Biochemist: What surface of the target does this binder cover?

Structural biologist: A mostly helical face of a DUF4194 domain-containing protein from Campylobacterota, plus adjoining strands and an acidic loop. All structures and binding effects here are computed, and would need confirming by experiment.

Biochemist: The target sequence is: MESVVFEVLSRGVIVSTNSRRFFEIAQWLSDRENFTSLSQLLNRLGLYLIGENGYFYLSKELKGGEEEKFFTSHKNVILAIAQLKRVFVHLEQGHRIKKSEFIRRFDAKRDEKILKALFDTSDLLEITDKLFSLLEKNFVVEPLEGRDEYLVLNSIGYYLDIVEAIADEIGEEELEKEEEEELWEPSKGDTSPEMEESRERERKNLPKNRKDK

The starting minibinder, 69 residues long, is: MKLFRRYKGLSEEELEELNKKTKEYSKIYGPEWGIVLVKLLKLGEEEFGKELRRKFKKKDKKIRPAIPR

Computed backbone of the complex, before any changes:
């Protein structure tokens, strides 16, 4: 069993505990003694067995061409997840989503830039097939019975954590935190001109340093 | 909402346009995704790759890269 688990993980599979395809491997890894034993063995080989909120994967230091392959695949998956977020309000581990609902609700014209970065097509049916195929191949979703419904795998958390880490940035960009905008609704029929004037020019000479967390 | 206060190599006008797009994406996808999508789509794949490399090289990093397929 241990060799089968290593073979699957070494191929870059992210094993989710809610996966039907990898259920046996996930159960074996969920045993603390099995996890610890395999982890200690792999650490001597420079490999790191990672267990997170319902998923497992192998990590290692990446070299040359591996880095570029890694960046390209992660870029594509992140963009694909963003497209799902346009249609499915709560894209979370264990959620069930339907290709037919995506086809019905997705507006390909509104997202042309992202779609151009992902795929070379404007055909909605082809976009949908490629999108769900990409996410399945990267262990983010898994098909359920039939061809329409998919389970969001726990491994989506791996990509969401990467998004969070990149967004949580201090450095060259020096991100500035702002309060959320007020509950101002731009679609109101009665727009007051005074709101434009509230942009004030008084704050300009004093650099507002603040806090930071 | 997170906005770029400064970005190396950008003029003030370019930064203002970057933040305009950041606001747009943040309203659609949330503040974290707004930053990431702008980095990826407006600042380019090279800048996105630099960010990933930086985040993975820290000794106390939160995330470790999965073996690529």
């Amino acid at each position: 069993m241990e060799s089968v688990v290593f073979e699957v993980l070494s191929r870059g599979v992210i094993v989710s505990t809610n996966s039907r395809r990898f259920f046996e491997i996930a159960q074996w890894l969920s045993d603390r003694e099995n996890f610890t034993s395999l982890s200690q063995l792999l650490n001597r080989l420079g490999l790191y067995l990672i267990g997170e909120n319902g998923y497992f994967y192998l990590s290692k230091e990446l070299k040359g061409g591996e880095e570029e392959k890694f960046f390209t695949s992660h870029k594509n998956v992140i963009l694909a997840i963003a497209q799902l977020k346009r249609v499915f309000v709560h894209l979370e581990q264990g959620h069930r989503i339907k290709k037919s609902e995506f086809i019905r609700r997705f507006d390909a014209k509104r997202d042309e830039k992202i779609l151009k970065a992902l795929f070379d097509t404007s055909d909605l049916l082809e976009i949908t097939d490629k999108l769900f195929s990409l996410l399945e191949k990267n262990f983010v979703v898994e098909p359920l019975e039939g061809r329409d419904e998919y389970l969001v795998l726990n491994s989506i958390g791996y990509y969401l954590d990467i998004v969070e880490a990149i967004a949580d940035e201090i450095g060259e960009e020096e991100l500035e935190k702002e309060e959320e905008e007020e509950l101002w609704e731009p679609s109101k029929g009665d727009t007051s001109p005074e709101m434009e004037e509230s942009r004030e020019r008084e704050r300009k000479n004093l650099p507002k340093n603040r806090k930071d967390k | 909402m997170k906005l770029f206060r400064r970005y190396k190599g950008l003029s003030e006008e370019e930064l203002e346009e970057l933040n305009k797009k950041t606001k747009e994406y943040s309203k659609i996808y949330g503040p974290e995704w707004g930053i990431v999508l702008v980095k990826l789509l407006k600042l380019g794949e090279e800048e996105f790759g630099k960010e990933l490399r930086r985040k993975f090289k820290k000794k106390d990093k939160k995330i470790r890269p999965a073996i690529p397929r």

What does K2L+L3M do in the binder's N-terminal loop?

Structural biologist: Predicted affinity is about level with the parent, meaning the best design so far, which stays. Leu2 trades a hydrogen bond for packing against target Ala167, while Met3 loses hold of target Glu176 and Glu178.

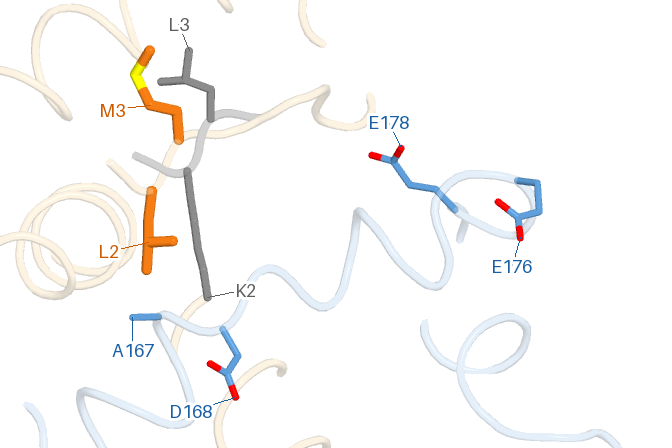
K2L+L3M near target Ala167, Glu176 and Glu178, with old side chains gray, new ones orange and target residues blue. In every panel, a dashed line is a polar contact in that particular model; the text follows the consensus of the predictions, so the two can differ.

Biochemist: And L40D+A66L, in helix 2 and the C-terminal tail?

Structural biologist: The modelled interaction gets much weaker. Asp40 largely gives up leucine's contacts with target Lys75 and Leu79, while Leu66 adds target Gly12 and Ile14. A carboxylate beside nonpolar surface may be costly, or the tail may be crowded.

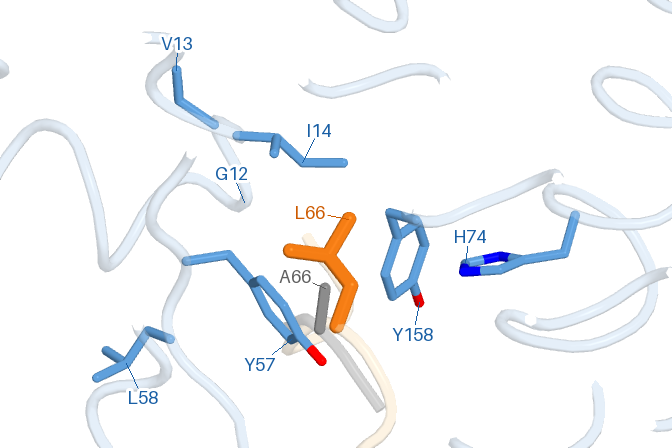
A66L among target Gly12, Ile14, Tyr57 and Tyr158.

Biochemist: What about W33V+I35Y in helix 2?

Structural biologist: It is strongly disfavored by the calculation. Binder Trp33 spans target Ile78, Ile81, Ala82, Lys85 and Val163; valine keeps only Val163. Position 35 moves from target Ala167 and Leu175 to Ile170, and the binder shifts. Either replacement could be responsible.

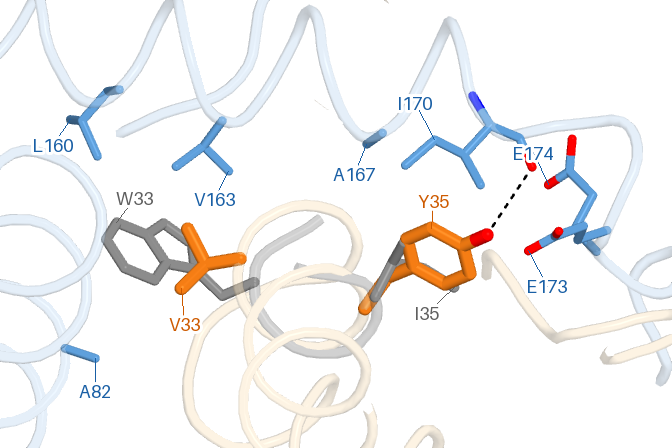
W33V+I35Y with target Ala82, Val163, Ala167 and Ile170.

Biochemist: How does I28A+E32V+I35M fare, across helices 1 and 2?

Structural biologist: Predicted binding hardly changes. Ala28 meets target Arg86 through a backbone hydrogen bond instead of packing, and Met35 moves to target Ile170. Val32 removes a like charge near target Glu164 but loosens contact with Ala167, possibly an even trade.

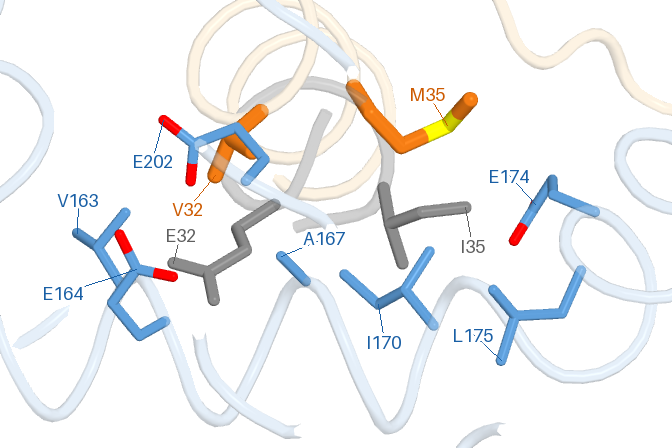
E32V+I35M beside target Glu164, Ala167 and Ile170.

Biochemist: And R64Q in the tail?

Structural biologist: The calculation has no real preference. Gln64 adds contact with target Ile50 and keeps the backbone hydrogen bond to target Tyr57, which needs no particular side chain.

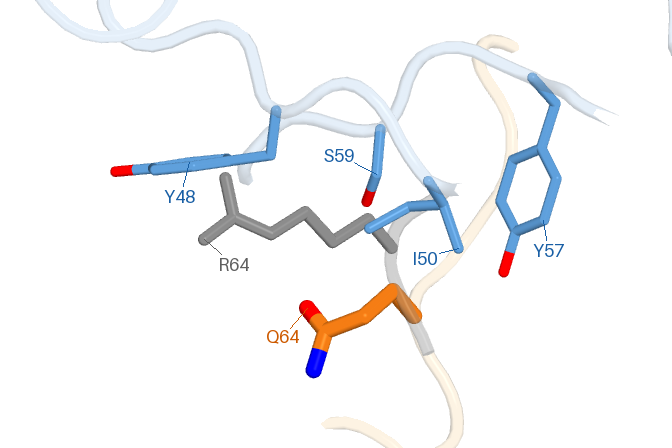
R64Q near target Ile50 and Tyr57.

Biochemist: Further along, what does I67Q+P68H do?

Structural biologist: It is predicted to impair binding. Gln67 keeps the backbone pairing with target Leu58 and exchanges Lys60 for Ser10. His68 retains target Lys69 but loses Leu62 and Phe70. Proline's rigid ring may suit that patch better, though its effect is not isolated.

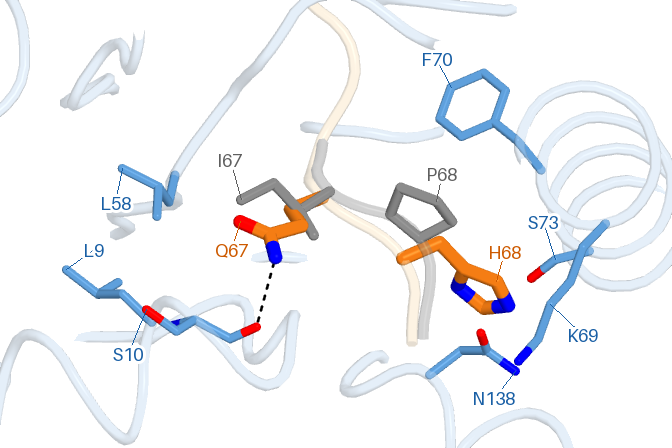
I67Q+P68H with target Ser10, Leu58, Lys69 and Phe70.

Biochemist: What about L3A near the N-terminus?

Structural biologist: The modelled interaction is about as strong as before. Contacts with target Glu176 and Glu178 vanish again, suggesting they contribute little, and Ala3 only grazes target Ile170.

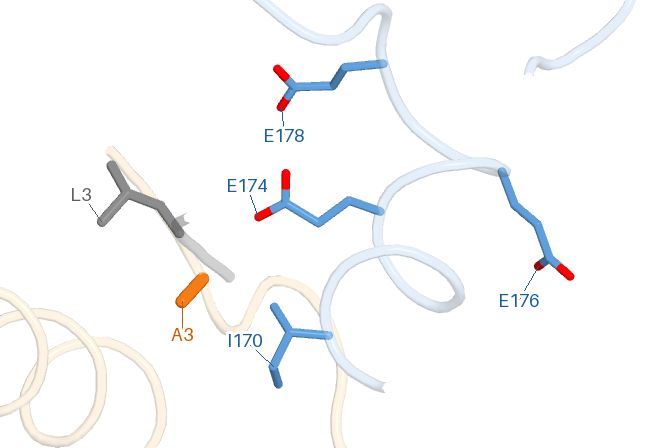
L3A near target Ile170, Glu176 and Glu178.

Biochemist: And G49K in helix 3?

Structural biologist: Predicted affinity increases, and this variant becomes the parent. Glycine scarcely reaches target Phe71, whereas lysine lies against the ring and forms a salt bridge with target Glu68. Covering the ring probably helps, and replacing glycine may also steady the helix.

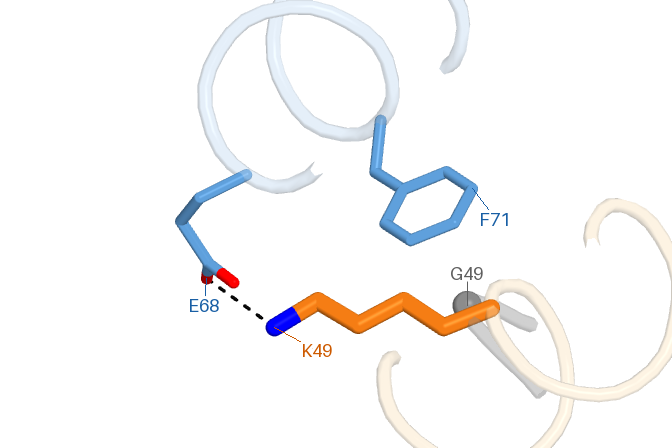
G49K beside target Glu68 and Phe71.

Biochemist: How does K39I+K55L fare, in helices 2 and 3?

Structural biologist: The modelled interaction gets stronger, so both are carried forward. The lysines' hydrogen bonds to the backbone of target Ile166 and Ala165 give way to nonpolar contacts: Ile39 with target Ile170, and Leu55 with target Ile162 and Ala165. This stretch seems to suit hydrophobic partners, although the credit belongs to the pair.

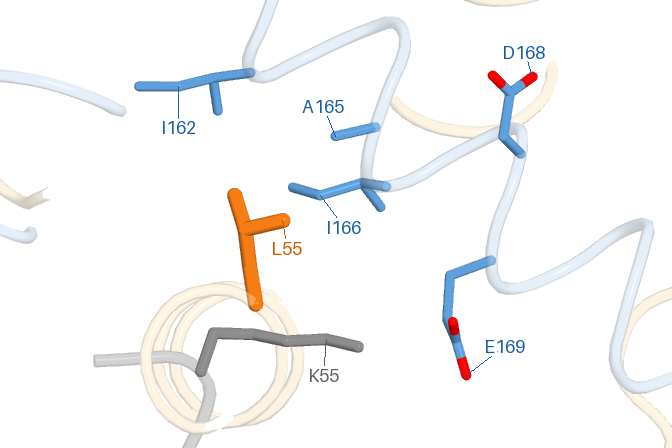
K55L near target Ile162, Ala165 and Ile166.

Biochemist: What about L3P+K8W+I39W, in the N-terminal loop and helix 2?

Structural biologist: Predicted affinity decreases sharply. Pro3 loosens contact with target Glu174, Trp8 only brushes target Lys177, and Trp39 still meets target Ile170. The binder shifts and its Arg6 loses a salt bridge to target Glu173. Added bulk or a stiffer loop could be the cause.

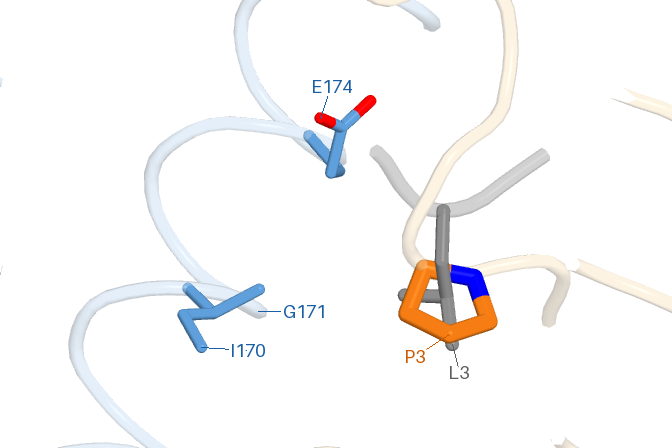
L3P with target Ile170, Gly171 and Glu174.

Biochemist: And F48V+L52Q in helix 3?

Structural biologist: The pair is predicted to impair binding severely. Binder Phe48 reaches target Lys75 and Ile78, while valine contacts Phe71 instead. Gln52 puts a polar amide against target Phe70 and Phe71, where leucine offers Phe71 a hydrocarbon. Both plausibly spoil hydrophobic packing.

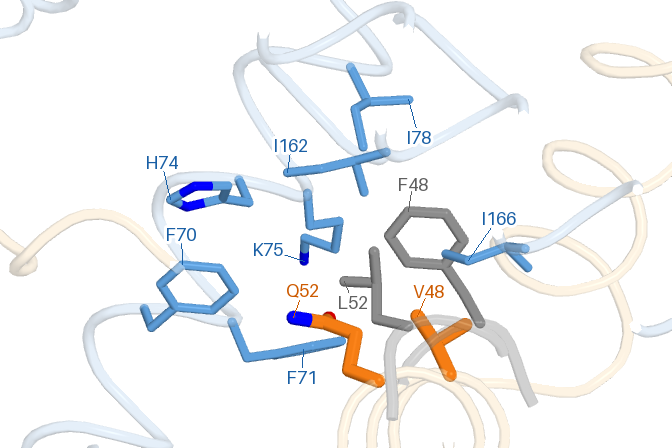
F48V+L52Q among target Phe70, Phe71, Lys75 and Ile78.

Biochemist: What does W33I+K49V do, in helices 2 and 3?

Structural biologist: Predicted affinity is essentially unchanged, and the parent stays. Ile33 keeps only target Lys85 from tryptophan's broad footprint. Val49 loses the salt bridge to target Glu68 but still covers Phe71. The contacts do not readily explain why such losses are tolerated.

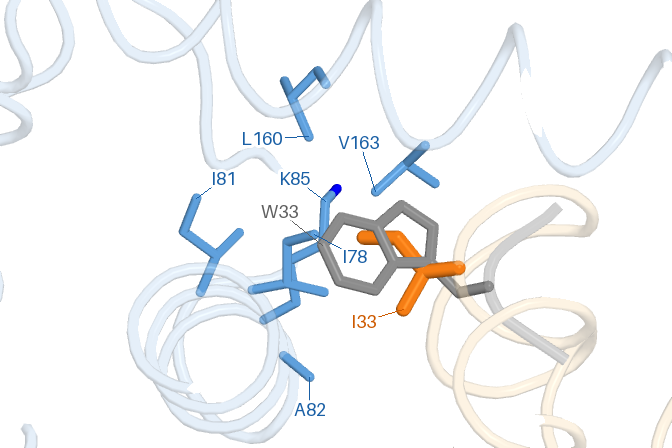
W33I with target Ile78, Ala82, Lys85 and Val163.

Biochemist: And A66S in the tail?

Structural biologist: It is neutral in the calculation. Serine keeps alanine's contacts with target Tyr57 and Tyr158 and adds a hydrogen bond to the latter, perhaps just repaying the cost of taking its hydroxyl out of water.

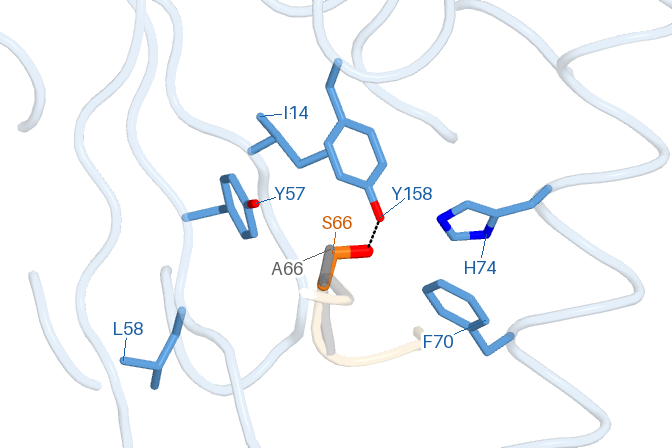
A66S beside target Tyr57 and Tyr158.

Biochemist: What about I28L in helix 1?

Structural biologist: Modelled binding stays about the same. Either isomer rests against target Arg86, and the parent keeps isoleucine.

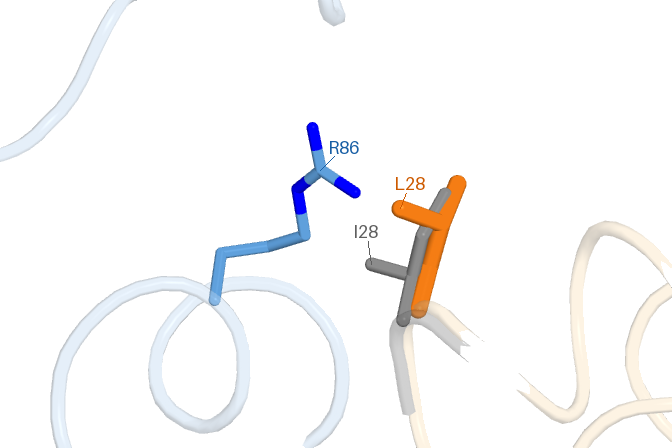
I28L beside target Arg86.

Biochemist: How does L3R+R6N+L40P fare, in the N-terminal loop and helix 2?

Structural biologist: It is predicted to improve binding and becomes the parent. Arg3 keeps contact with target Glu174 and adds backbone pairing and a salt bridge with Glu172. Asn6 lets go of target Ile170 and Glu173, and Pro40 largely withdraws from target Lys75 and Leu79. As the binder resettles, its Lys2 pairs with target Asp168. Better charge matching may outweigh the losses, but no replacement is isolated.

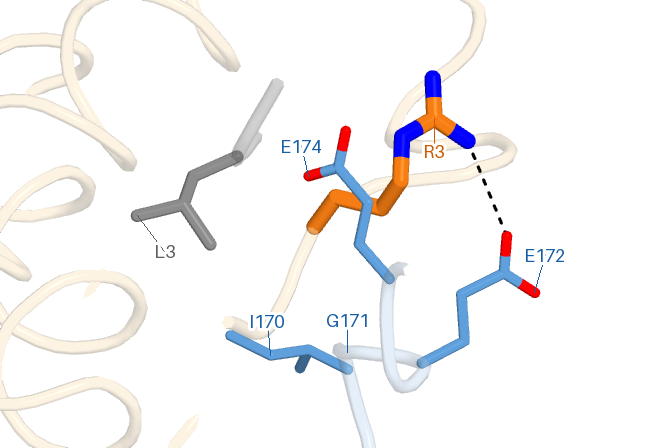
L3R near target Glu172 and Glu174.

Biochemist: And S26K+I28V in helix 1?

Structural biologist: The modelled interaction becomes far weaker. Position 26 has no lasting target contact either way, while Val28 loses target Arg86. The binder moves and sheds N-terminal contacts too, so the effect may be partly indirect.

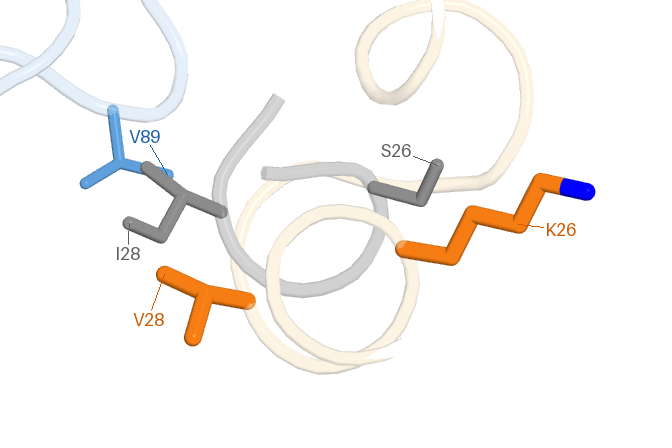
S26K+I28V near target Val89, with the old binder overlaid on the new pose.

Biochemist: What does K27L+R69W do, in helix 1 and at the C-terminus?

Structural biologist: The calculation heavily disfavors it. Binder Arg69 hydrogen-bonds to the backbone of target Lys137 and lies against Phe139; tryptophan only skims target Arg11 and Gly12. Position 27 goes from no stable contact to grazing target Ala82. Losing the tail's anchor is a plausible cause, though Leu27 may contribute.

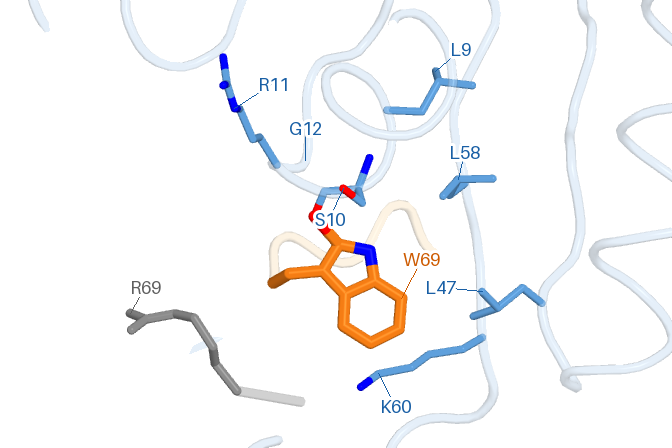
R69W near target Arg11 and Gly12, with the old binder overlaid on the new pose.

Biochemist: And I39A in helix 2?

Structural biologist: Predicted affinity decreases greatly. Alanine hardly reaches target Ile170, which isoleucine contacts directly, suggesting that this site needs more nonpolar bulk than a methyl group.

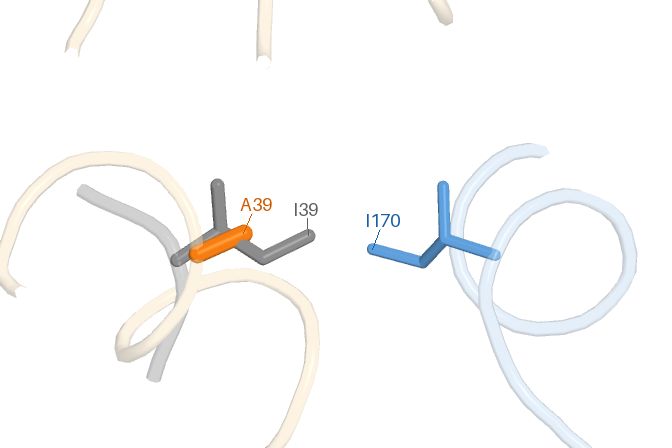
I39A beside target Ile170.

Biochemist: Which design ranks highest overall?

Structural biologist: The one carrying L3R+R6N+K39I+L40P+G49K+K55L, with predicted binding far stronger than the start's and a confidently modelled interface: MKRFRNYKGLSEEELEELNKKTKEYSKIYGPEWGIVLVIPLKLGEEEFKKELRRLFKKKDKKIRPAIPR

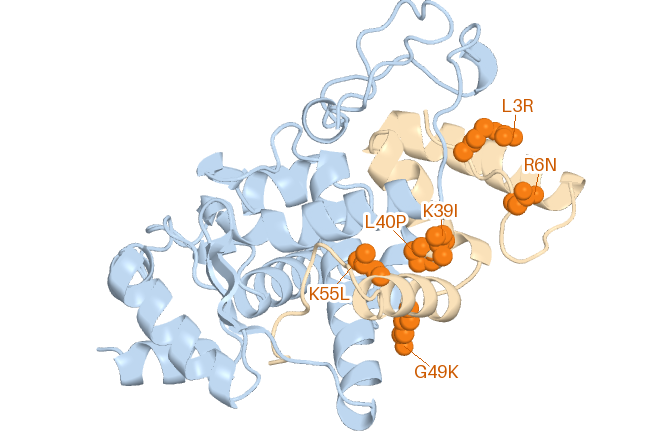
The final complex, with the target pale blue, the binder pale orange and side chains that differ from the start as orange spheres.

Biochemist: So what does this target want from a binder?

Structural biologist: The predictions favor a hydrophobic center with charged edges. Single replacements support binder Ile39 against target Ile170, and a side chain at binder position 49 that covers target Phe71. Combined replacements suggest nonpolar residues at binder positions 48, 52 and 55, and arginine at position 3 facing the acidic loop. Binder Trp33 covers a broad patch, though a variant with isoleucine there holds level. The tail pairs its backbone with the target's strand, with binder Pro68 on target Phe70 and binder Arg69 at target Lys137, while binder positions 64 and 66 tolerate glutamine and serine respectively.

The calculation disfavors alanine at binder position 39. Less certainly, since these come in combinations, it argues against aspartate at 40, glutamine at 52, valine at 28, 33 or 48, and tryptophan at 39 or 69.